The target is Stress-response A/B barrel domain-containing protein, from leotiomyceta.

Target sequence: MGGKILRVTMFKIPGKENQLKLAENYKKLSTEALKDGKPYILSLQAGPTIEDSRSNGFTFVAKTEFASLEDMKYYDDEDQVHLSLKKTALQMNIQEIVILYAEPLVTL

Starting nanobody sequence, numbered sequentially: QLQLVESGGGLVQAGGSMRLSCAASGTDVVLLMGWHRQAPGKQRELVAKILFSITTYDDSVKGRFTISRDNTKNTVYLQMNSLKVEDTAVYYCAASAIYSEDSLYWGQGTQVTVSS

Predicted starting complex, target first:
């Protein structure tokens, strides 16, 4: 019945090297992130954007999905692998970040 | 637990300059850092904030104040130039270990007094 959370995070990161480094950190999330010893991220896709003027200079996108708002808040507040990603990201000269999350009304 | 310690406040004449510092400890990761101020009898208001390299300023301080951070020391600075009497307030450091304004931690504040 609902409760799933789709989250999209977009970054303005100059320099391809930093974009690829961020992707490596998202890969670590995809394999290591646990809640109570179990995987809780339902899906994770992340990478540099494909160039398009409509992207407004955003150069990296991550999409994550969670079973509940509680799991998404654990990802934000408590997940140590995600905290490690944030620490690394501080060194990447991120110029802008947008975080959106919603309960999807339409799912295939 | 995130702990914040402000320093650098005091008394300064109008037109002068002052630099505030705030060091965060208790966690390796501090994403959002900023300064708020509260004048006597007024509500606490945002002065400046920094997230990664992204800075935001209240209109009343743009061009006069500069926020910066040293990620190796988890320290945020507020350089205040061209100070005015109306800048007199207690200045509070604020920070979050995540990108969420709902989870701000606060320092105890440092008094800035601008005399005419």
């Amino acid at each position: 019945m609902g409760g799933k959370i789709l989250r999209v995070t977009m970054f303005k990161i100059p320099g391809k090297e930093n974009q690829l480094k961020l992707a490596e950190n998202y890969k670590k999330l995809s394999t290591e992130a646990l809640k109570d010893g179990k995987p809780y991220i339902l899906s994770l896709q992340a990478g540099p954007t494909i160039e398009d003027s409509r992207s407004n200079g955003f150069t990296f996108v991550a999409k994550t999905e969670f079973a509940s708002l509680e799991d998404m808040k654990y990802y934000d507040d408590e997940d140590q692998v995600h905290l490690s990603l944030k620490k690394t990201a501080l060194q990447m000269n991120i110029q802008e970040i947008v975080i959106l999350y919603a309960e999807p009304l339409v799912t295939l | 637990q995130l702990q914040l310690v402000e320093s650098g406040g005091g008394l300064v004449q109008a037109g002068g300059s002052m630099r505030l510092s705030c060091a965060a400890s208790g966690t390796d990761v501090v994403l959002l850092m900023g300064w708020h101020r509260q004048a006597p009898g007024k509500q606490r208001e945002l002065v400046a904030k920094i997230l990664f390299s992204i800075t935001t300023y209240d209109d009343s301080v743009k061009g006069r104040f500069t926020i910066s951070r040293d990620n190796t020391k988890n320290t945020v600075y507020l350089q205040m130039n061209s100070l005015k009497v109306e800048d007199t307030a207690v200045y509070y450091c604020a920070a979050s270990a995540i990108y969420s304004e709902d989870s701000l931690y606060w320092g105890q504040g440092t008094q800035v007094t601008v005399s005419s």

All structures and binding outcomes here are predictions drawn from computer models of the complex, not measurements.

What happens when Y99G strips a large aromatic side chain from the binder's CDR3 loop? The design ranks worse than the starting sequence, which remains the parent. Neither version can be placed reliably on the target, so contacts cannot explain the difference.

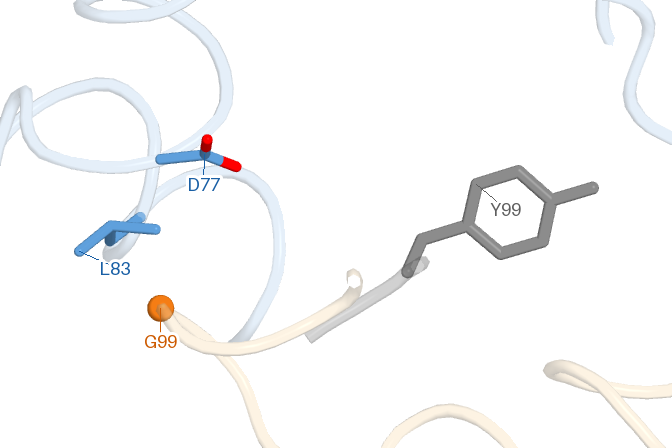
Y99G near target D77 and L83, with the old binder laid onto the new pose, the old side chain in gray, the new one in orange and target residues in blue. The close-ups each come from a single predicted structure, whose polar contacts are dashed; the text goes by what most predictions agree on, which may be fewer bonds.

How does the binder respond to I54K, which puts a positive charge in CDR2? The replacement is predicted to be helpful, and this design becomes the parent sequence. The nanobody now settles into a defined position, with K54 forming a salt bridge to E96 on a target strand. Isoleucine cannot pair with an acid, so the charge may be what helps locate the loop.

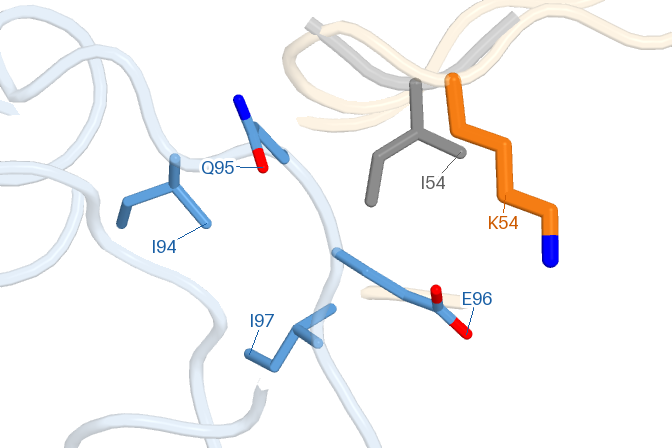
I54K beside target I94, Q95, E96 and I97.

What does F52V do, trading an aromatic ring in the same loop for a small branched side chain? It scores far below the parent sequence. Binder F52 lies against target A89, L90, I94 and I97, a hydrophobic patch assembled from a helix, a loop and a strand. With valine, the model finds no dependable binding arrangement, plausibly because the side chain is too short to span that patch.

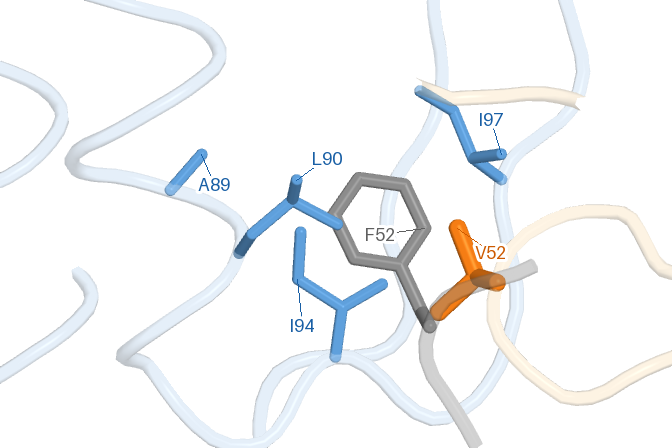
F52V among target A89, L90, I94 and I97.

What if Y99A leaves just a methyl group at this CDR3 position? The design ranks better and is carried forward. Tyrosine rests against target K86, I97 and I99, whereas alanine only grazes I97. Meanwhile, neighboring binder I98 gains contact with target D77. Removing bulk may let the loop sit more comfortably, a reminder that a residue with more contacts is not necessarily more useful.

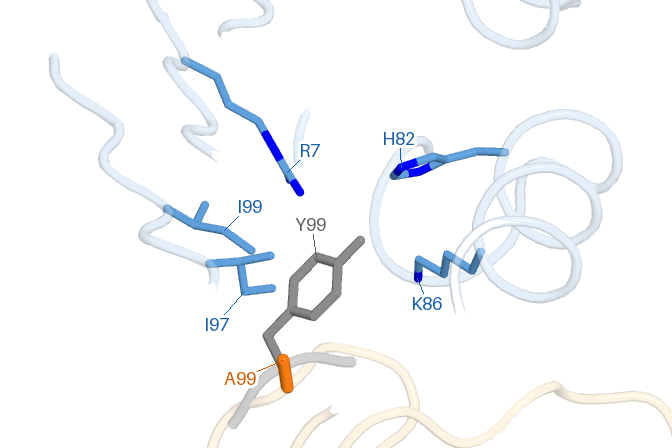
Y99A with target R7, H82, K86, I97 and I99.

How do F52M in CDR2 and A99W in CDR3 fare together? The pair is predicted to be very harmful, and the parent sequence stays. The binder's placement becomes uncertain. Flexible methionine may cover the hydrophobic patch less well than phenylalanine, and tryptophan may crowd the spot where alanine brushes target I97, but the two effects cannot be separated.

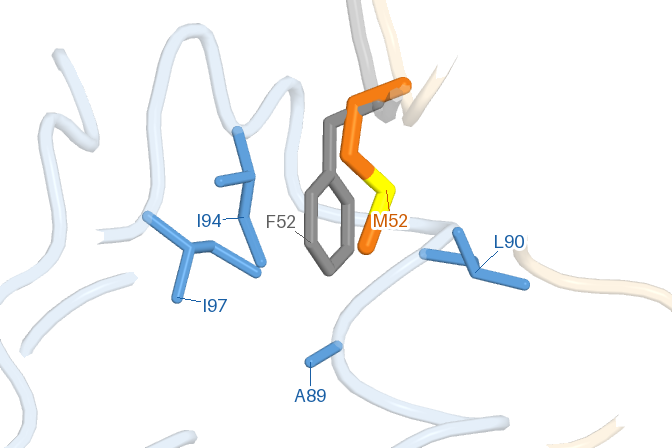
F52M with target A89, L90, I94 and I97.

What comes of shrinking two side chains, with S53G in CDR2 and I98S in CDR3? The combination is predicted to be harmless but brings no gain, so it is not kept. Glycine loses the serine's hydrogen bond to the backbone of target I94, yet keeps a main-chain bond there and adds one with Q95. At binder position 98, serine still touches target D76 but no longer D77. The gains and losses may roughly cancel.

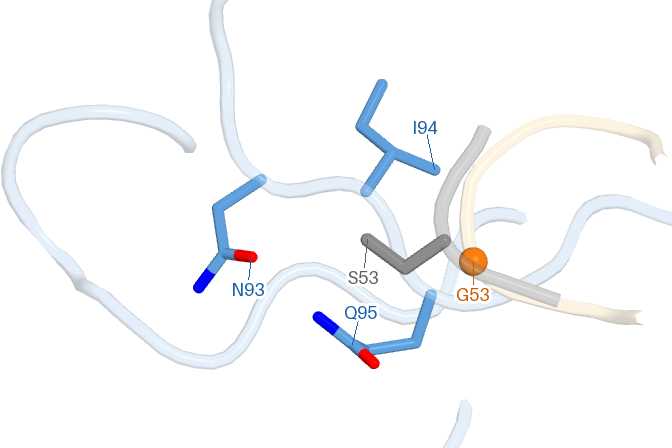
S53G next to target N93, I94 and Q95.

What is the effect of A97R, which places a long, positive side chain in CDR3? It is predicted to stabilize the complex and joins the parent sequence. Alanine offers only a backbone hydrogen bond to target K86. Arginine retains it, forms a salt bridge with target D77, bonds to that residue's backbone and lies against L83. It appears to suit this helical surface twice over, with a charged tip for the acid and a hydrocarbon stem for the leucine.

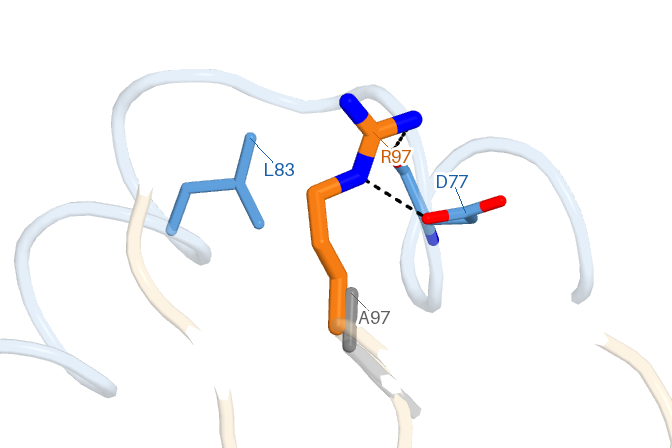
A97R with target D77 and L83.

How does CDR2 take L51V and F52L, which both preserve hydrophobic character? This design ranks far worse. In the parent sequence, binder L51 touches target I97 while F52 covers the patch that includes it, but the variant cannot be docked with confidence. Both side chains become smaller, so shape and reach probably matter as well as hydrophobicity, though neither replacement can be blamed alone.

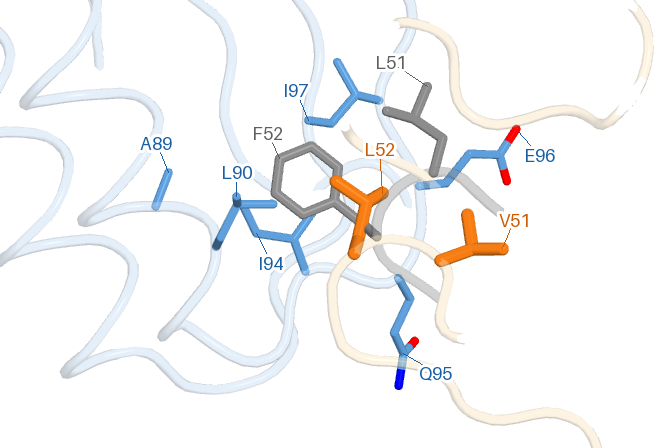
F52L and L51V with target A89, L90, I94, Q95, E96 and I97.

What if CDR3 gains another positive charge through I98K and loses a methyl group through A99G? The result scores far below the parent sequence. Lysine keeps contact with target D76 and makes a salt bridge to D77, while glycine gives up alanine's light touch on target I97 and I99. Binder R97, however, loses its own bridge to D77, its contact with L83 and its backbone bond to K86. The lysine may compete for the acid, or the glycine may loosen the loop.

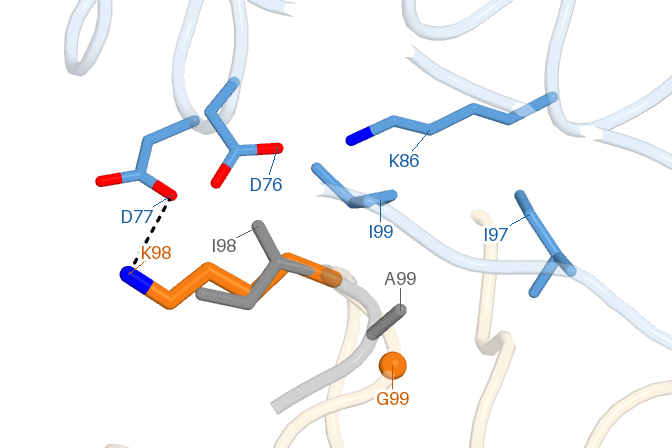
I98K and A99G with target D76, D77, K86, I97 and I99.

Where does A99M leave the design, with a longer nonpolar side chain in CDR3? It is predicted to destabilize the complex greatly. Methionine makes fuller contact with target I97 and I99 than alanine does. Elsewhere, though, binder S53 loses contact with target Q95, binder K54 loses its main-chain bond to the same residue, and binder R97 leaves target L83. The extra bulk seems to be accommodated at the expense of both CDR2 and CDR3.

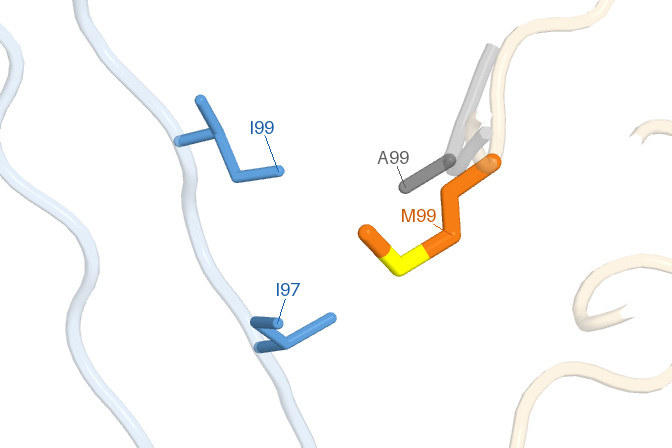
A99M beside target I97 and I99.

How does R97Y, an aromatic ring in place of the CDR3 arginine, compare? It ranks worse, and arginine stays. Tyrosine preserves the backbone bond to target K86 but none of the interactions with D77 or L83. Binder D28 picks up packing and a salt bridge with target K87, apparently too little to compensate.

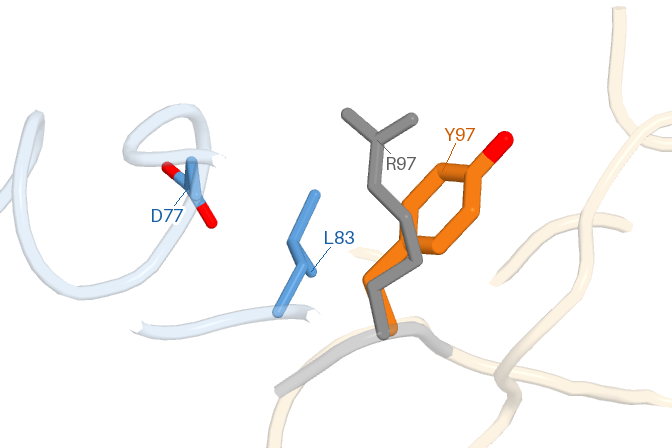
R97Y near target D77 and L83.

What follows when I98S and A99P put a small polar residue and a rigid one side by side in CDR3? Together they are predicted to be strongly harmful. Serine touches target D76 but not D77, and proline presses more fully on target I97 and I99. Binder K54 loses its main-chain bond to target Q95, and binder R97 its salt bridge to D77. Since I98S is tolerated alongside S53G, proline is the likelier cause, although it is not tested alone.

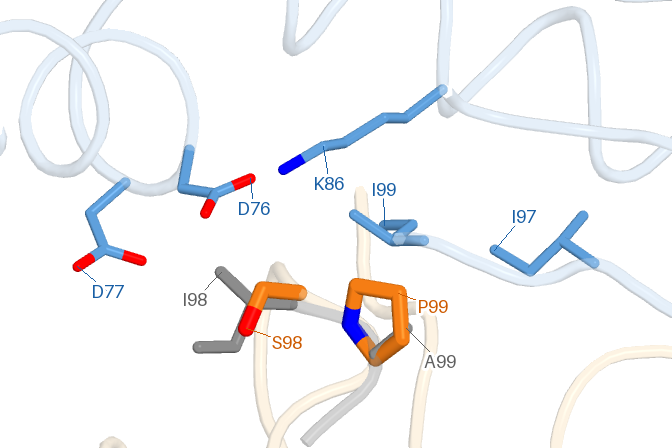
I98S and A99P with target D76, D77, K86, I97 and I99.

What does exchanging one positive residue for another in CDR2, K54R, achieve? The design ranks about level with the parent sequence, which keeps its lysine. Arginine also lies against target E96 and forms the salt bridge, although the main-chain bond with Q95 is absent. This suggests that the charge matters more than which side chain carries it.

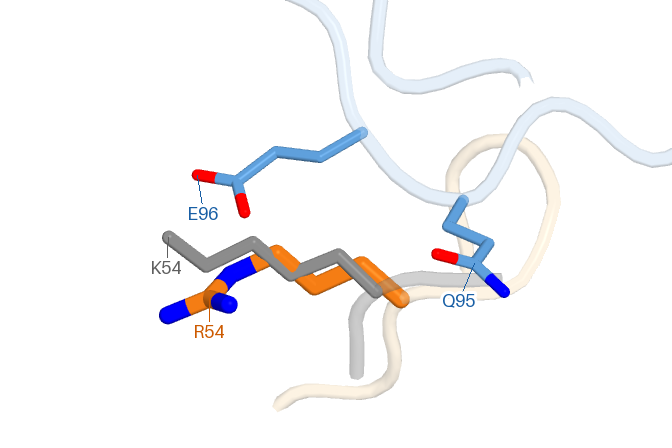
K54R beside target Q95 and E96.

And what of R97T, which puts a short polar side chain in CDR3? It scores far below the parent sequence. Threonine holds none of arginine's contacts with target D77, L83 and K86, and the binder shifts. Binder F52 and S53 gain interactions with target Q95, and binder I98 reaches L83, but in CDR1, V29 comes away from target L83 and K86, and L31 from K86. Arginine thus seems to help orient the whole nanobody.

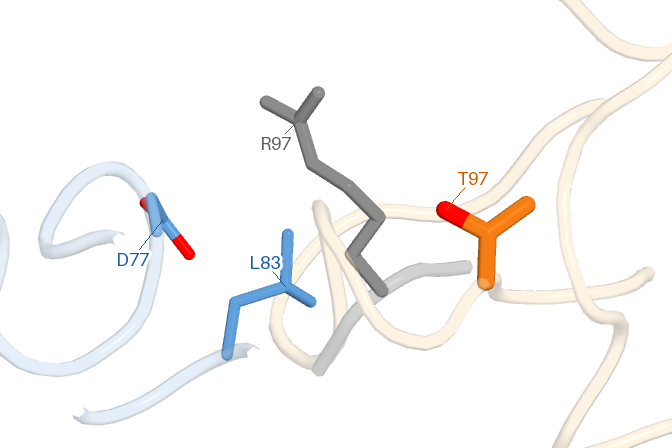
R97T with target D77 and L83.

How does the design fare with V30A in CDR1 and S53Q in CDR2? It scores above the parent sequence and takes its place. Binder position 30 only skims target L90 before and after. Glutamine gives up serine's bond to the backbone of target I94, but hydrogen-bonds to N93, lies along I94 and Q95, and makes a main-chain bond with Q95. Binder T27 also gains a backbone bond to target K87, while binder V29 leaves L83. The contacts point to glutamine's longer polar reach, but neither replacement is tested separately.

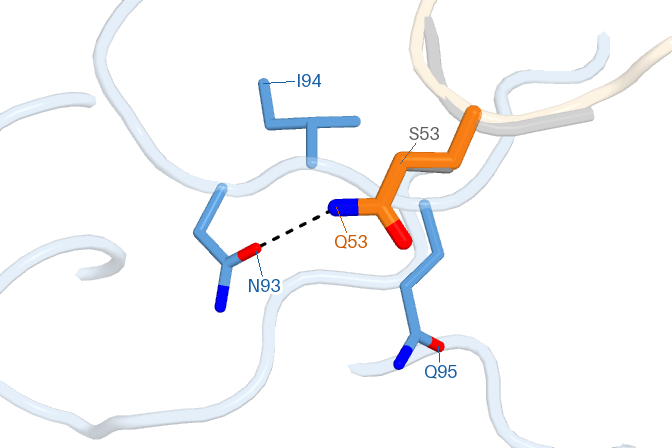
S53Q with target N93, I94 and Q95.

What happens with F52H, which swaps one aromatic ring in CDR2 for another? The replacement is predicted to destabilize the complex severely and is dropped. Where phenylalanine covers target A89, L90, I94 and I97, histidine leaves the binder without a trustworthy placement. Its smaller, more polar ring is probably a poor match for these nonpolar side chains.

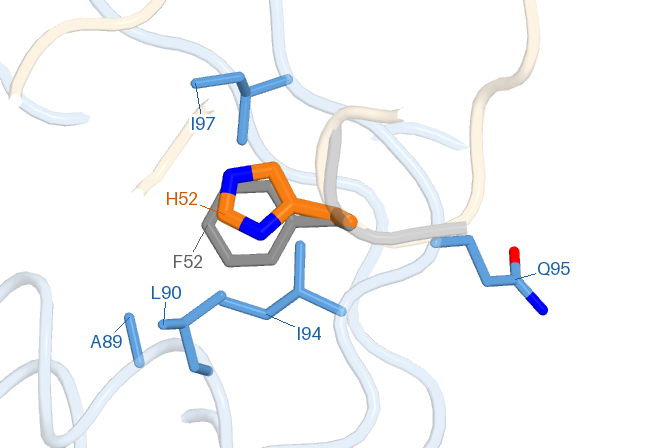
F52H, with the variant laid onto the earlier design's pose, near target A89, L90, I94, Q95 and I97.

The best design of the series carries V30A, S53Q, I54K, A97R and Y99A. It ranks far better than the starting sequence, and its interface is modeled with confidence.

Final nanobody sequence: QLQLVESGGGLVQAGGSMRLSCAASGTDVALLMGWHRQAPGKQRELVAKILFQKTTYDDSVKGRFTISRDNTKNTVYLQMNSLKVEDTAVYYCAASRIASEDSLYWGQGTQVTVSS

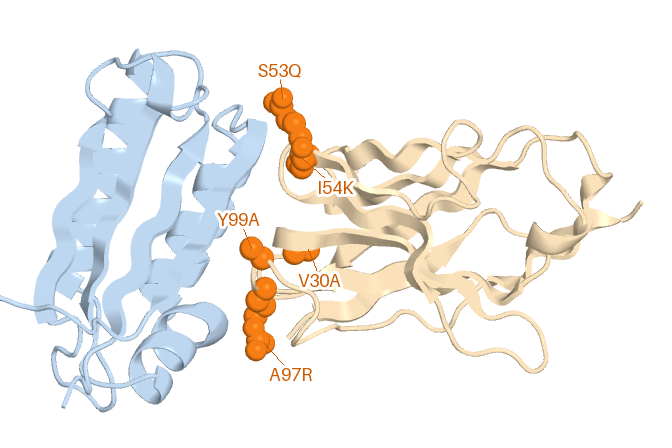
The whole final complex, with the target in pale blue, the binder in pale orange and side chains that differ from the start as orange spheres.

Against this target, the predictions favor phenylalanine at binder position 52, covering target A89, L90, I94 and I97, with binder L51 alongside. Every design that replaces that ring ranks far worse. Next to it, they favor Q53, tested only with A30, and a positive residue at 54. Positions 53 and 54 both bond to the backbone of target Q95, and K54 lies against target E96, although their earlier salt bridge does not appear in the final model.

In CDR3, the predictions favor arginine at 97 to reach target D77 and L83, with binder I98 resting on D76 and D77. Alanine is the preferred residue at binder position 99, where designs with glycine, proline or bulkier side chains all fare worse. Binder T27, V29 and L31 in CDR1 and framework N71 complete the interface along the target helix bearing K86, K87 and L90. The replacements to avoid, by these predictions, are those that remove the phenyl ring at 52 or the arginine at 97, or that gain a local contact at 98 or 99 while disturbing the contacts of binder K54 or R97.